Reading a thioesterase surface through a small helical binder

A tyrosine on the surface of an enzyme gives a binder two things to work with: a broad aromatic ring to pack against, and polar groups that can hydrogen bond. The enzyme here is 4-hydroxybenzoyl-CoA thioesterase from an Acidimicrobiaceae bacterium, which splits the thioester bond of 4-hydroxybenzoyl-CoA. Around its tyrosine lie a phenylalanine, a valine and several acidic residues, so the site mixes greasy patches with negative charge.

All structures and binding outcomes below are computed by a predictive model; none has been measured.

Target sequence: MTYSHEVRIRYADCDMQGVVYNAHYLTFVDDAFDCWLRSLDLAFEEVYGWEVMLKKAEITWQTPVKFANKLQIRCEIESWGNTSFTVHFEGKVEDEPSFITSVIYVCVDHENYRPIPVPQELHDHLATAQNS

Starting binder sequence: SDLVKKVKEELRGVMRKLQREKLSMLKEKASPEEVRRVADEALKEAQSILSRHFEKASPEDRERFGRLFEKFLEFEMNVVARLLRELQ

The tyrosine is the target's Y48. The binder is a bundle of three helices, and in the starting model it touches the target through helix 1 and helix 3. On helix 1, K8 and R16 form salt bridges with the target's E111 and E121, R12 and M15 meet Y48, Q19 hydrogen bonds with several residues, K22 pairs with D41, and L23 packs against D124, H125 and T128. On helix 3, F75 sits against D41 and F44, while R82 pairs with D41. Each mutant below carries one edit and is compared with the template, meaning the best design so far. The first template is the starting binder.

What's the verdict on F75L, an edit in helix 3? Neutral: predicted binding is about unchanged, and the template stays. The binder's F75 packs on the target's D41 and F44; L75 keeps both and also reaches V47 and Y48. Elsewhere, R12 loses its hydrogen bond to the backbone of Y48 and Q19 loses one to the backbone of L40. One greasy side chain replaces another, and the gains and losses may roughly cancel.

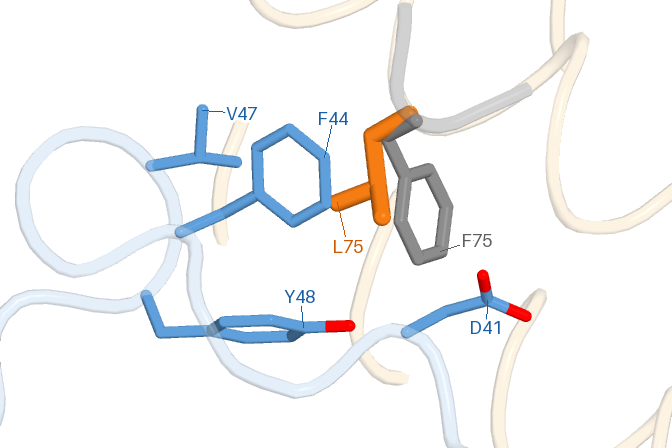
Close-up of F75L, with the old side chain in gray, the new one in orange and the target's D41, F44, V47 and Y48 in blue. Here and below, any dashes link polar atoms that lie close in one sampled model; the text counts only contacts that most of the models share.

In the computational model, does K22I, in helix 1, tighten or loosen the complex with the target? It loosens the complex, so the edit is dropped. The binder's K22 forms a salt bridge with the target's D41, hydrogen bonds to the backbone of L40 and packs on H125. The model can't place the mutant with confidence, so its new contacts can't be read. A likely reason for the loss is that isoleucine has no charge to offer D41.

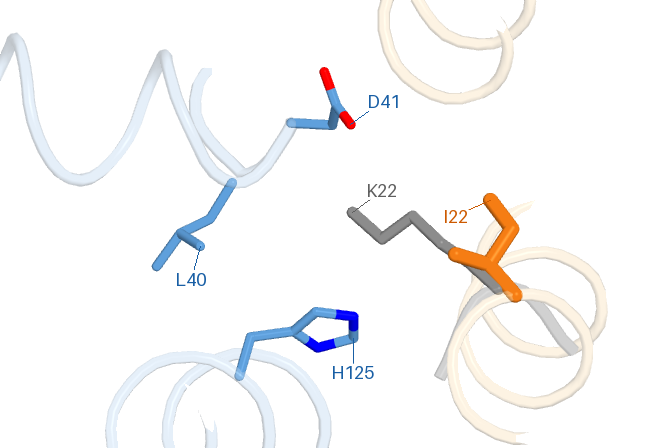
Close-up of K22I, laid onto the earlier design's pose, with the target's L40, D41 and H125.

Where does the R12K variant land relative to the running best? On par, by prediction, and the template stays as it is. In helix 1, the binder's R12 packs on the target's Y48 and hydrogen bonds to its backbone. K12 keeps the packing but not the hydrogen bond. Perhaps the packing and the positive charge, which both side chains share, are enough here.

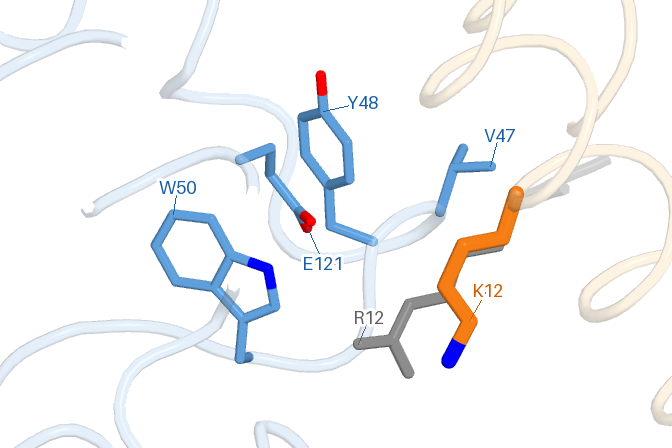
Close-up of R12K, with the target's V47, Y48, W50 and E121.

Which direction does binding move with L23W? Downward, the model predicts, and the edit is not kept. The binder's L23, in helix 1, packs on the target's D124, H125 and T128. The mutant has no reliable predicted pose, so what W23 would touch is unknown. Tryptophan is much larger than leucine, and it may simply be too big for this spot.

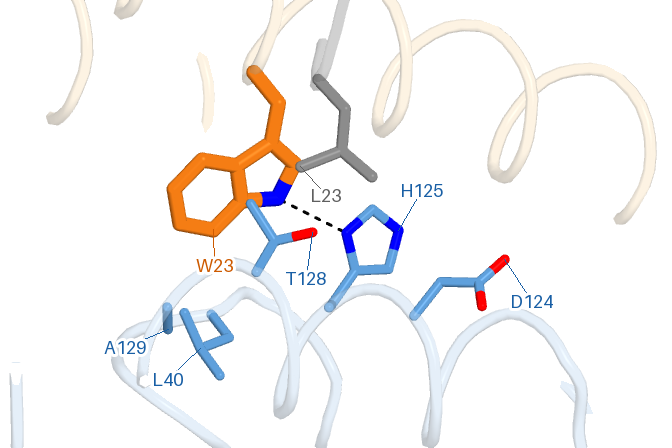
Close-up of L23W, with the target's L40, D124, H125, T128 and A129.

Is L23N, a small polar edit at that same position, tolerated without loss of affinity? No, predicted affinity is lost, and the template stands. The leucine's packing on the target's D124, H125 and T128 is again what's at stake, and again the mutant's pose is too uncertain to read. Asparagine is polar, so it probably can't replace leucine's greasy contact.

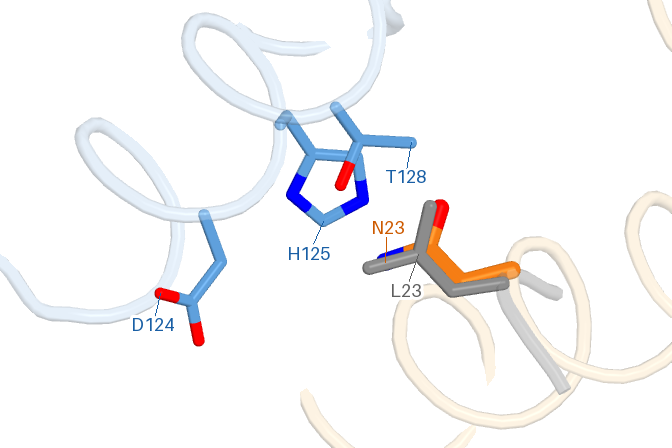
Close-up of L23N, with the target's D124, H125 and T128.

Would one anticipate the N78D variant to bind the target less well than the running best? Yes, weaker binding is anticipated, and the edit is left behind. The binder's N78, in helix 3, makes only slight contact with the target's D41 and F44. The model gives no trustworthy pose for D78. Still, the edit puts a negative charge near the negatively charged D41, and repulsion between them is a plausible cause.

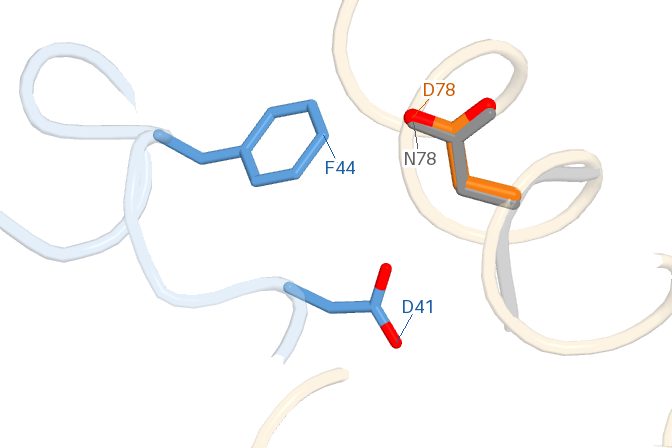
Close-up of N78D, with the target's D41 and F44.

What's the verdict on Q19M, in the middle of helix 1? Favourable: predicted binding improves by a large margin, and the mutant becomes the new template. The binder's Q19 side chain hydrogen bonds to the target's Y48 and H125 and to the backbone of L40 and D41. M19 gives all of that up. It packs on D41 and H125, and the residue's own backbone keeps its hydrogen bond to H125. In helix 3, K71 gains a salt bridge with E46, and F75 now packs on V47 and Y48. It seems that a nonpolar side chain suits this spot better than a polar one, even at the price of several hydrogen bonds.

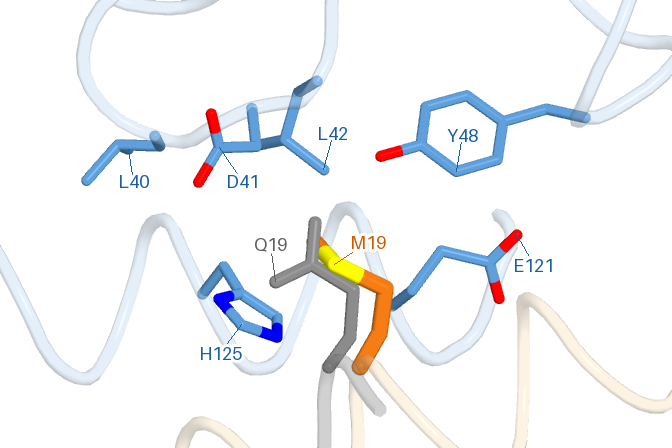
Close-up of Q19M, with the target's L40, D41, L42, Y48, E121 and H125.

In the computational model, does L23F, now tried on the template carrying M19, tighten or loosen the complex with the target? It loosens the complex, and by a lot, so the edit is rejected. L23 still packs on the target's D124, H125 and T128 in this template, while the mutant's pose can't be trusted. Phenylalanine is greasy too, so greasiness alone doesn't seem to be enough; its bulk and shape may be the problem.

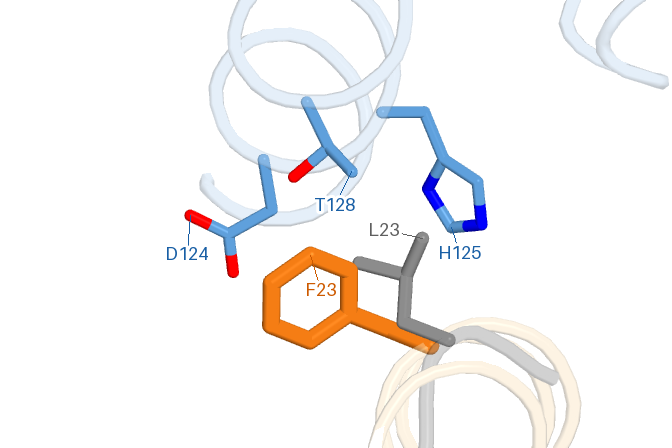
Close-up of L23F on the template with M19, showing the target's D124, H125 and T128.

Where does the M15A variant land relative to the running best? Above it, by prediction, and A15 joins M19 in the template. This may surprise you. The binder's M15, in helix 1, packs on the target's V47 and Y48, whereas A15 only grazes V47. Meanwhile R16 regains its packing on E121, and M19 reaches L42. Perhaps the smaller side chain leaves its neighbours more room, though the contacts alone don't settle the matter.

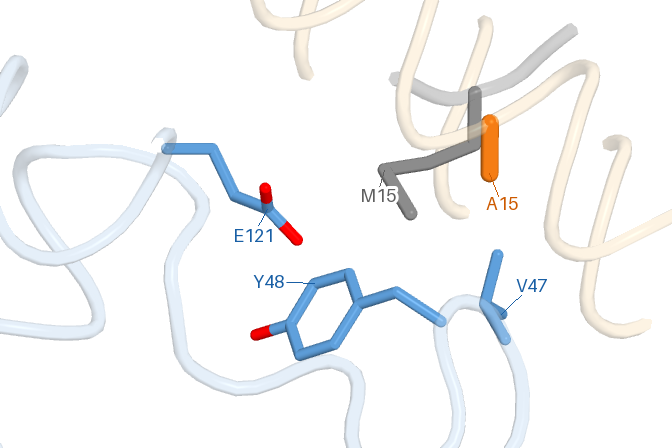
Close-up of M15A, with the target's V47, Y48 and E121.

Which direction does binding move with K8S, near the start of helix 1? Nowhere; the prediction stays flat, and the template keeps its lysine. The binder's K8 forms a salt bridge with the target's E111, and S8 makes no lasting contact at all. M19 also trades its packing on L42 for packing on Y48. The model seems to gain little from this one charge pair.

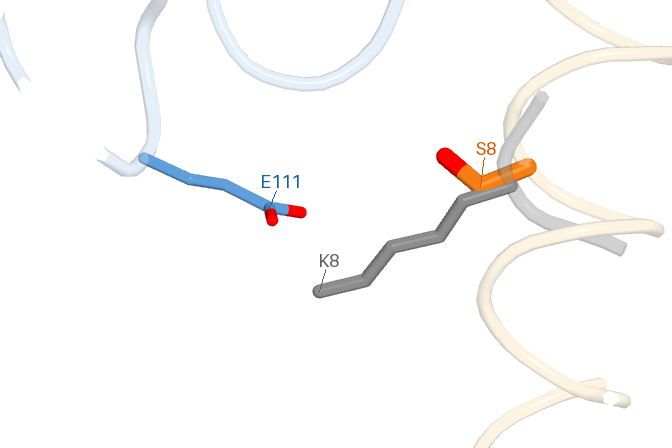
Close-up of K8S, with the target's E111.

Is L23F tolerated without loss of affinity once A15 is in place? No, predicted affinity is lost, and the edit is turned down again. This time the pose can be read: F23 still packs on the target's D124 and T128 but no longer on H125. R12 gains a hydrogen bond to the backbone of E46, and both A15 and R16 pack on Y48, yet these gains don't rescue the mutant. The aromatic ring appears to be a poorer fit than leucine here.

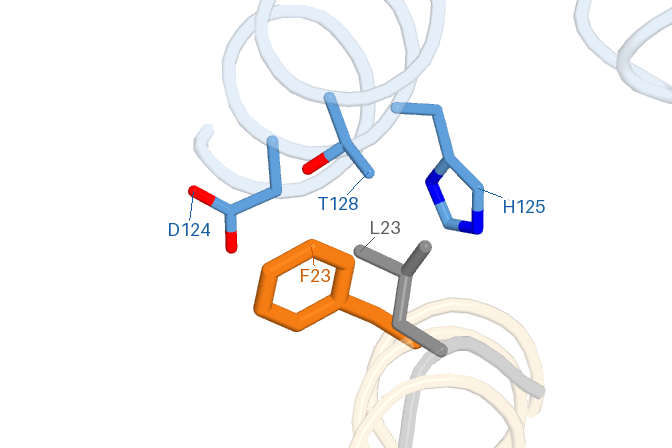
Close-up of L23F on the template with M19 and A15, showing the target's D124, H125 and T128.

Would one anticipate the E74Q variant, in helix 3, to bind the target less well than the running best? No, comparable binding is anticipated, and the template doesn't change. The binder's E74 packs on the target's F44, and Q74 makes only light contact with it. The two side chains are close in size, and E74 has no charged partner on the target, so its charge probably matters little.

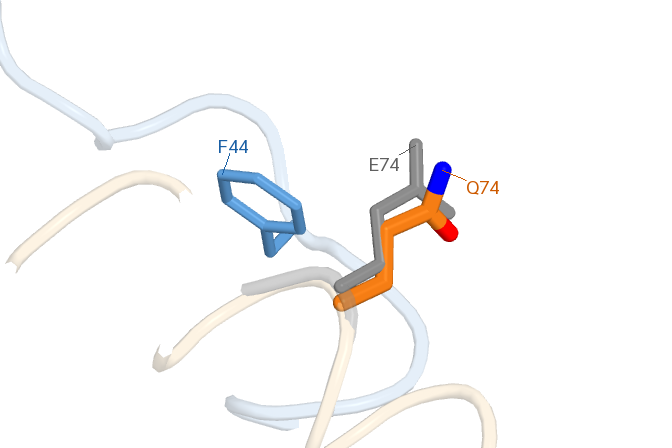
Close-up of E74Q, with the target's F44.

What's the verdict on F75L when it returns on the template carrying M19 and A15? Favourable: predicted binding improves, and L75 is carried forward. The binder's F75 packs on the target's F44, V47 and Y48 in this template; L75 keeps F44 and Y48. A15 and M19 now pack on Y48 as well, while M19 leaves L42 and K71 loses its salt bridge with E46. The same edit was neutral on the starting binder, so its value seems to depend on its neighbours. Leucine's smaller size may help them gather around Y48, but the contacts don't prove it.

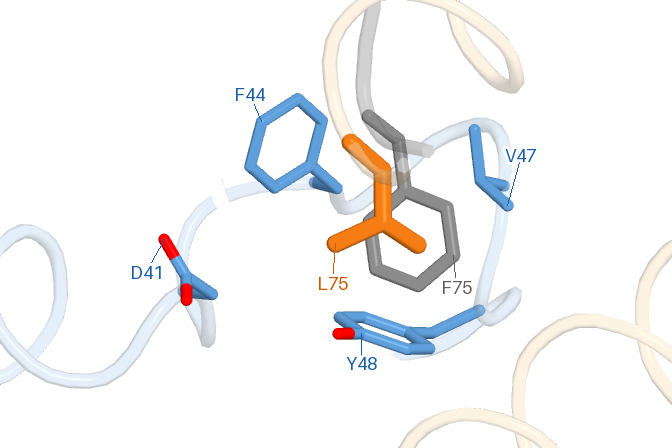
Close-up of F75L on the template with M19 and A15, showing the target's D41, F44, V47 and Y48.

In the computational model, does L50F, in helix 2, tighten or loosen the complex with the target? Neither; the modelled complex is about unchanged, and the template keeps L50. Neither the leucine nor the phenylalanine has a lasting contact with the target, which fits the flat result.

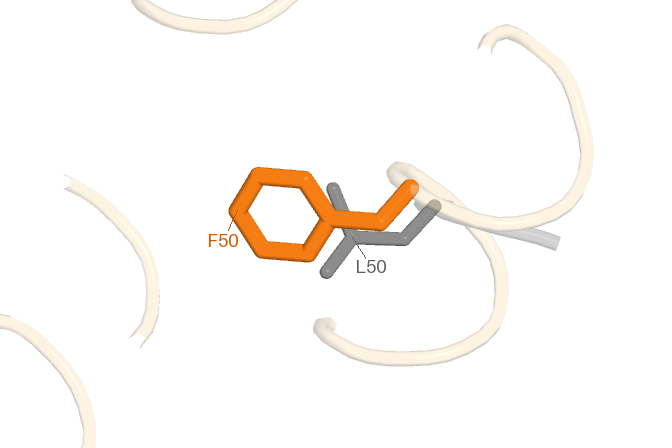
Close-up of L50F, where no target residue is close enough to be drawn.

Where does the L23T variant land relative to the running best? Far below it, by prediction, so leucine stays. T23 gains a hydrogen bond to the target's H125 but loses the packing on D124, H125 and T128. In helix 3, R82 also loses a hydrogen bond to the backbone of R38. One new polar contact apparently can't pay for the lost greasy surface.

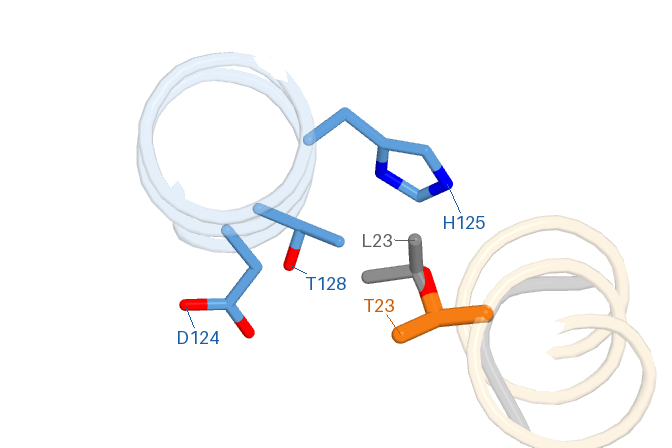
Close-up of L23T, with the target's D124, H125 and T128.

Which direction does binding move with K44S, in helix 2? Nowhere; predicted binding stays about level, and the template is kept. Position 44 has no lasting contact with the target before or after the edit, so losing the lysine's charge removes no visible partner.

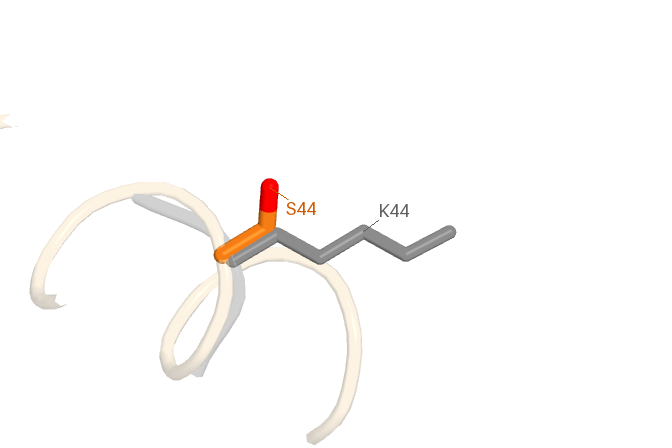
Close-up of K44S, where no target residue is close enough to be drawn.

Is F65I, in helix 3, tolerated without loss of affinity? Yes, tolerated, with predicted affinity about unchanged, and the template remains as it was. Although helix 3 meets the target elsewhere, position 65 makes no lasting contact with either side chain.

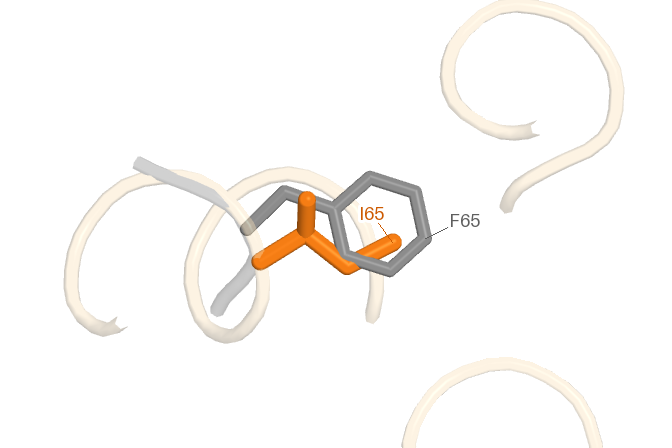
Close-up of F65I, where no target residue is close enough to be drawn.

The best design is therefore the template carrying Q19M, M15A and F75L, and its predicted binding is far better than that of the starting binder.

Final binder sequence: SDLVKKVKEELRGVARKLMREKLSMLKEKASPEEVRRVADEALKEAQSILSRHFEKASPEDRERFGRLFEKFLELEMNVVARLLRELQ

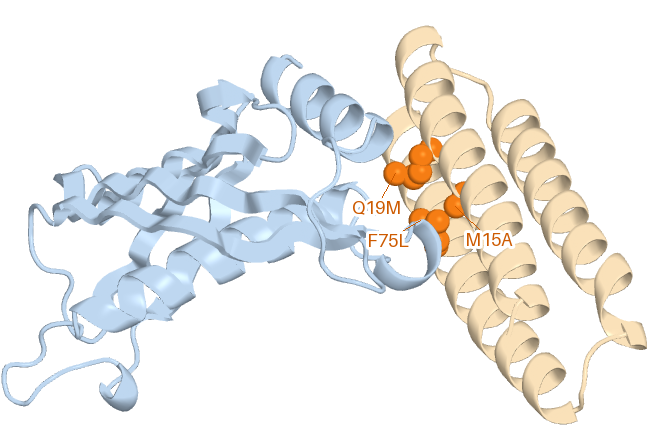
The whole final complex, with the target in pale blue, the binder in pale orange, and the side chains that differ from the start shown as orange spheres.

So what does this target want from a binder? The predictions favor a leucine at position 23, set against the target's D124, H125 and T128. Larger aromatic residues and small polar ones all did worse there. They favor a positive charge at position 22, facing D41, and they count against a negative charge at position 78, close to that same aspartate. R82 also pairs with D41 in the final model, but no edit tested it.

Around Y48, the predictions favor nonpolar side chains of modest size: methionine at 19, alanine at 15 and leucine at 75. The step to M19 was the largest gain. The benefit of L75 appeared only once M19 and A15 were both present, so it is best treated as part of a set. A hydrogen bond is not automatically worth keeping: M19 won without those of the glutamine side chain, and T23 lost despite gaining one.

Other positions look more forgiving. Lysine can stand in for arginine at 12, glutamine for glutamate at 74, and serine for lysine at 8, with little predicted change. The edits tried at 44, 50 and 65, away from the target, also made little difference. For a next design, the predictions favor protecting L23 and K22 first, keeping the surface around Y48 greasy but not bulky, and keeping negative charge away from D41.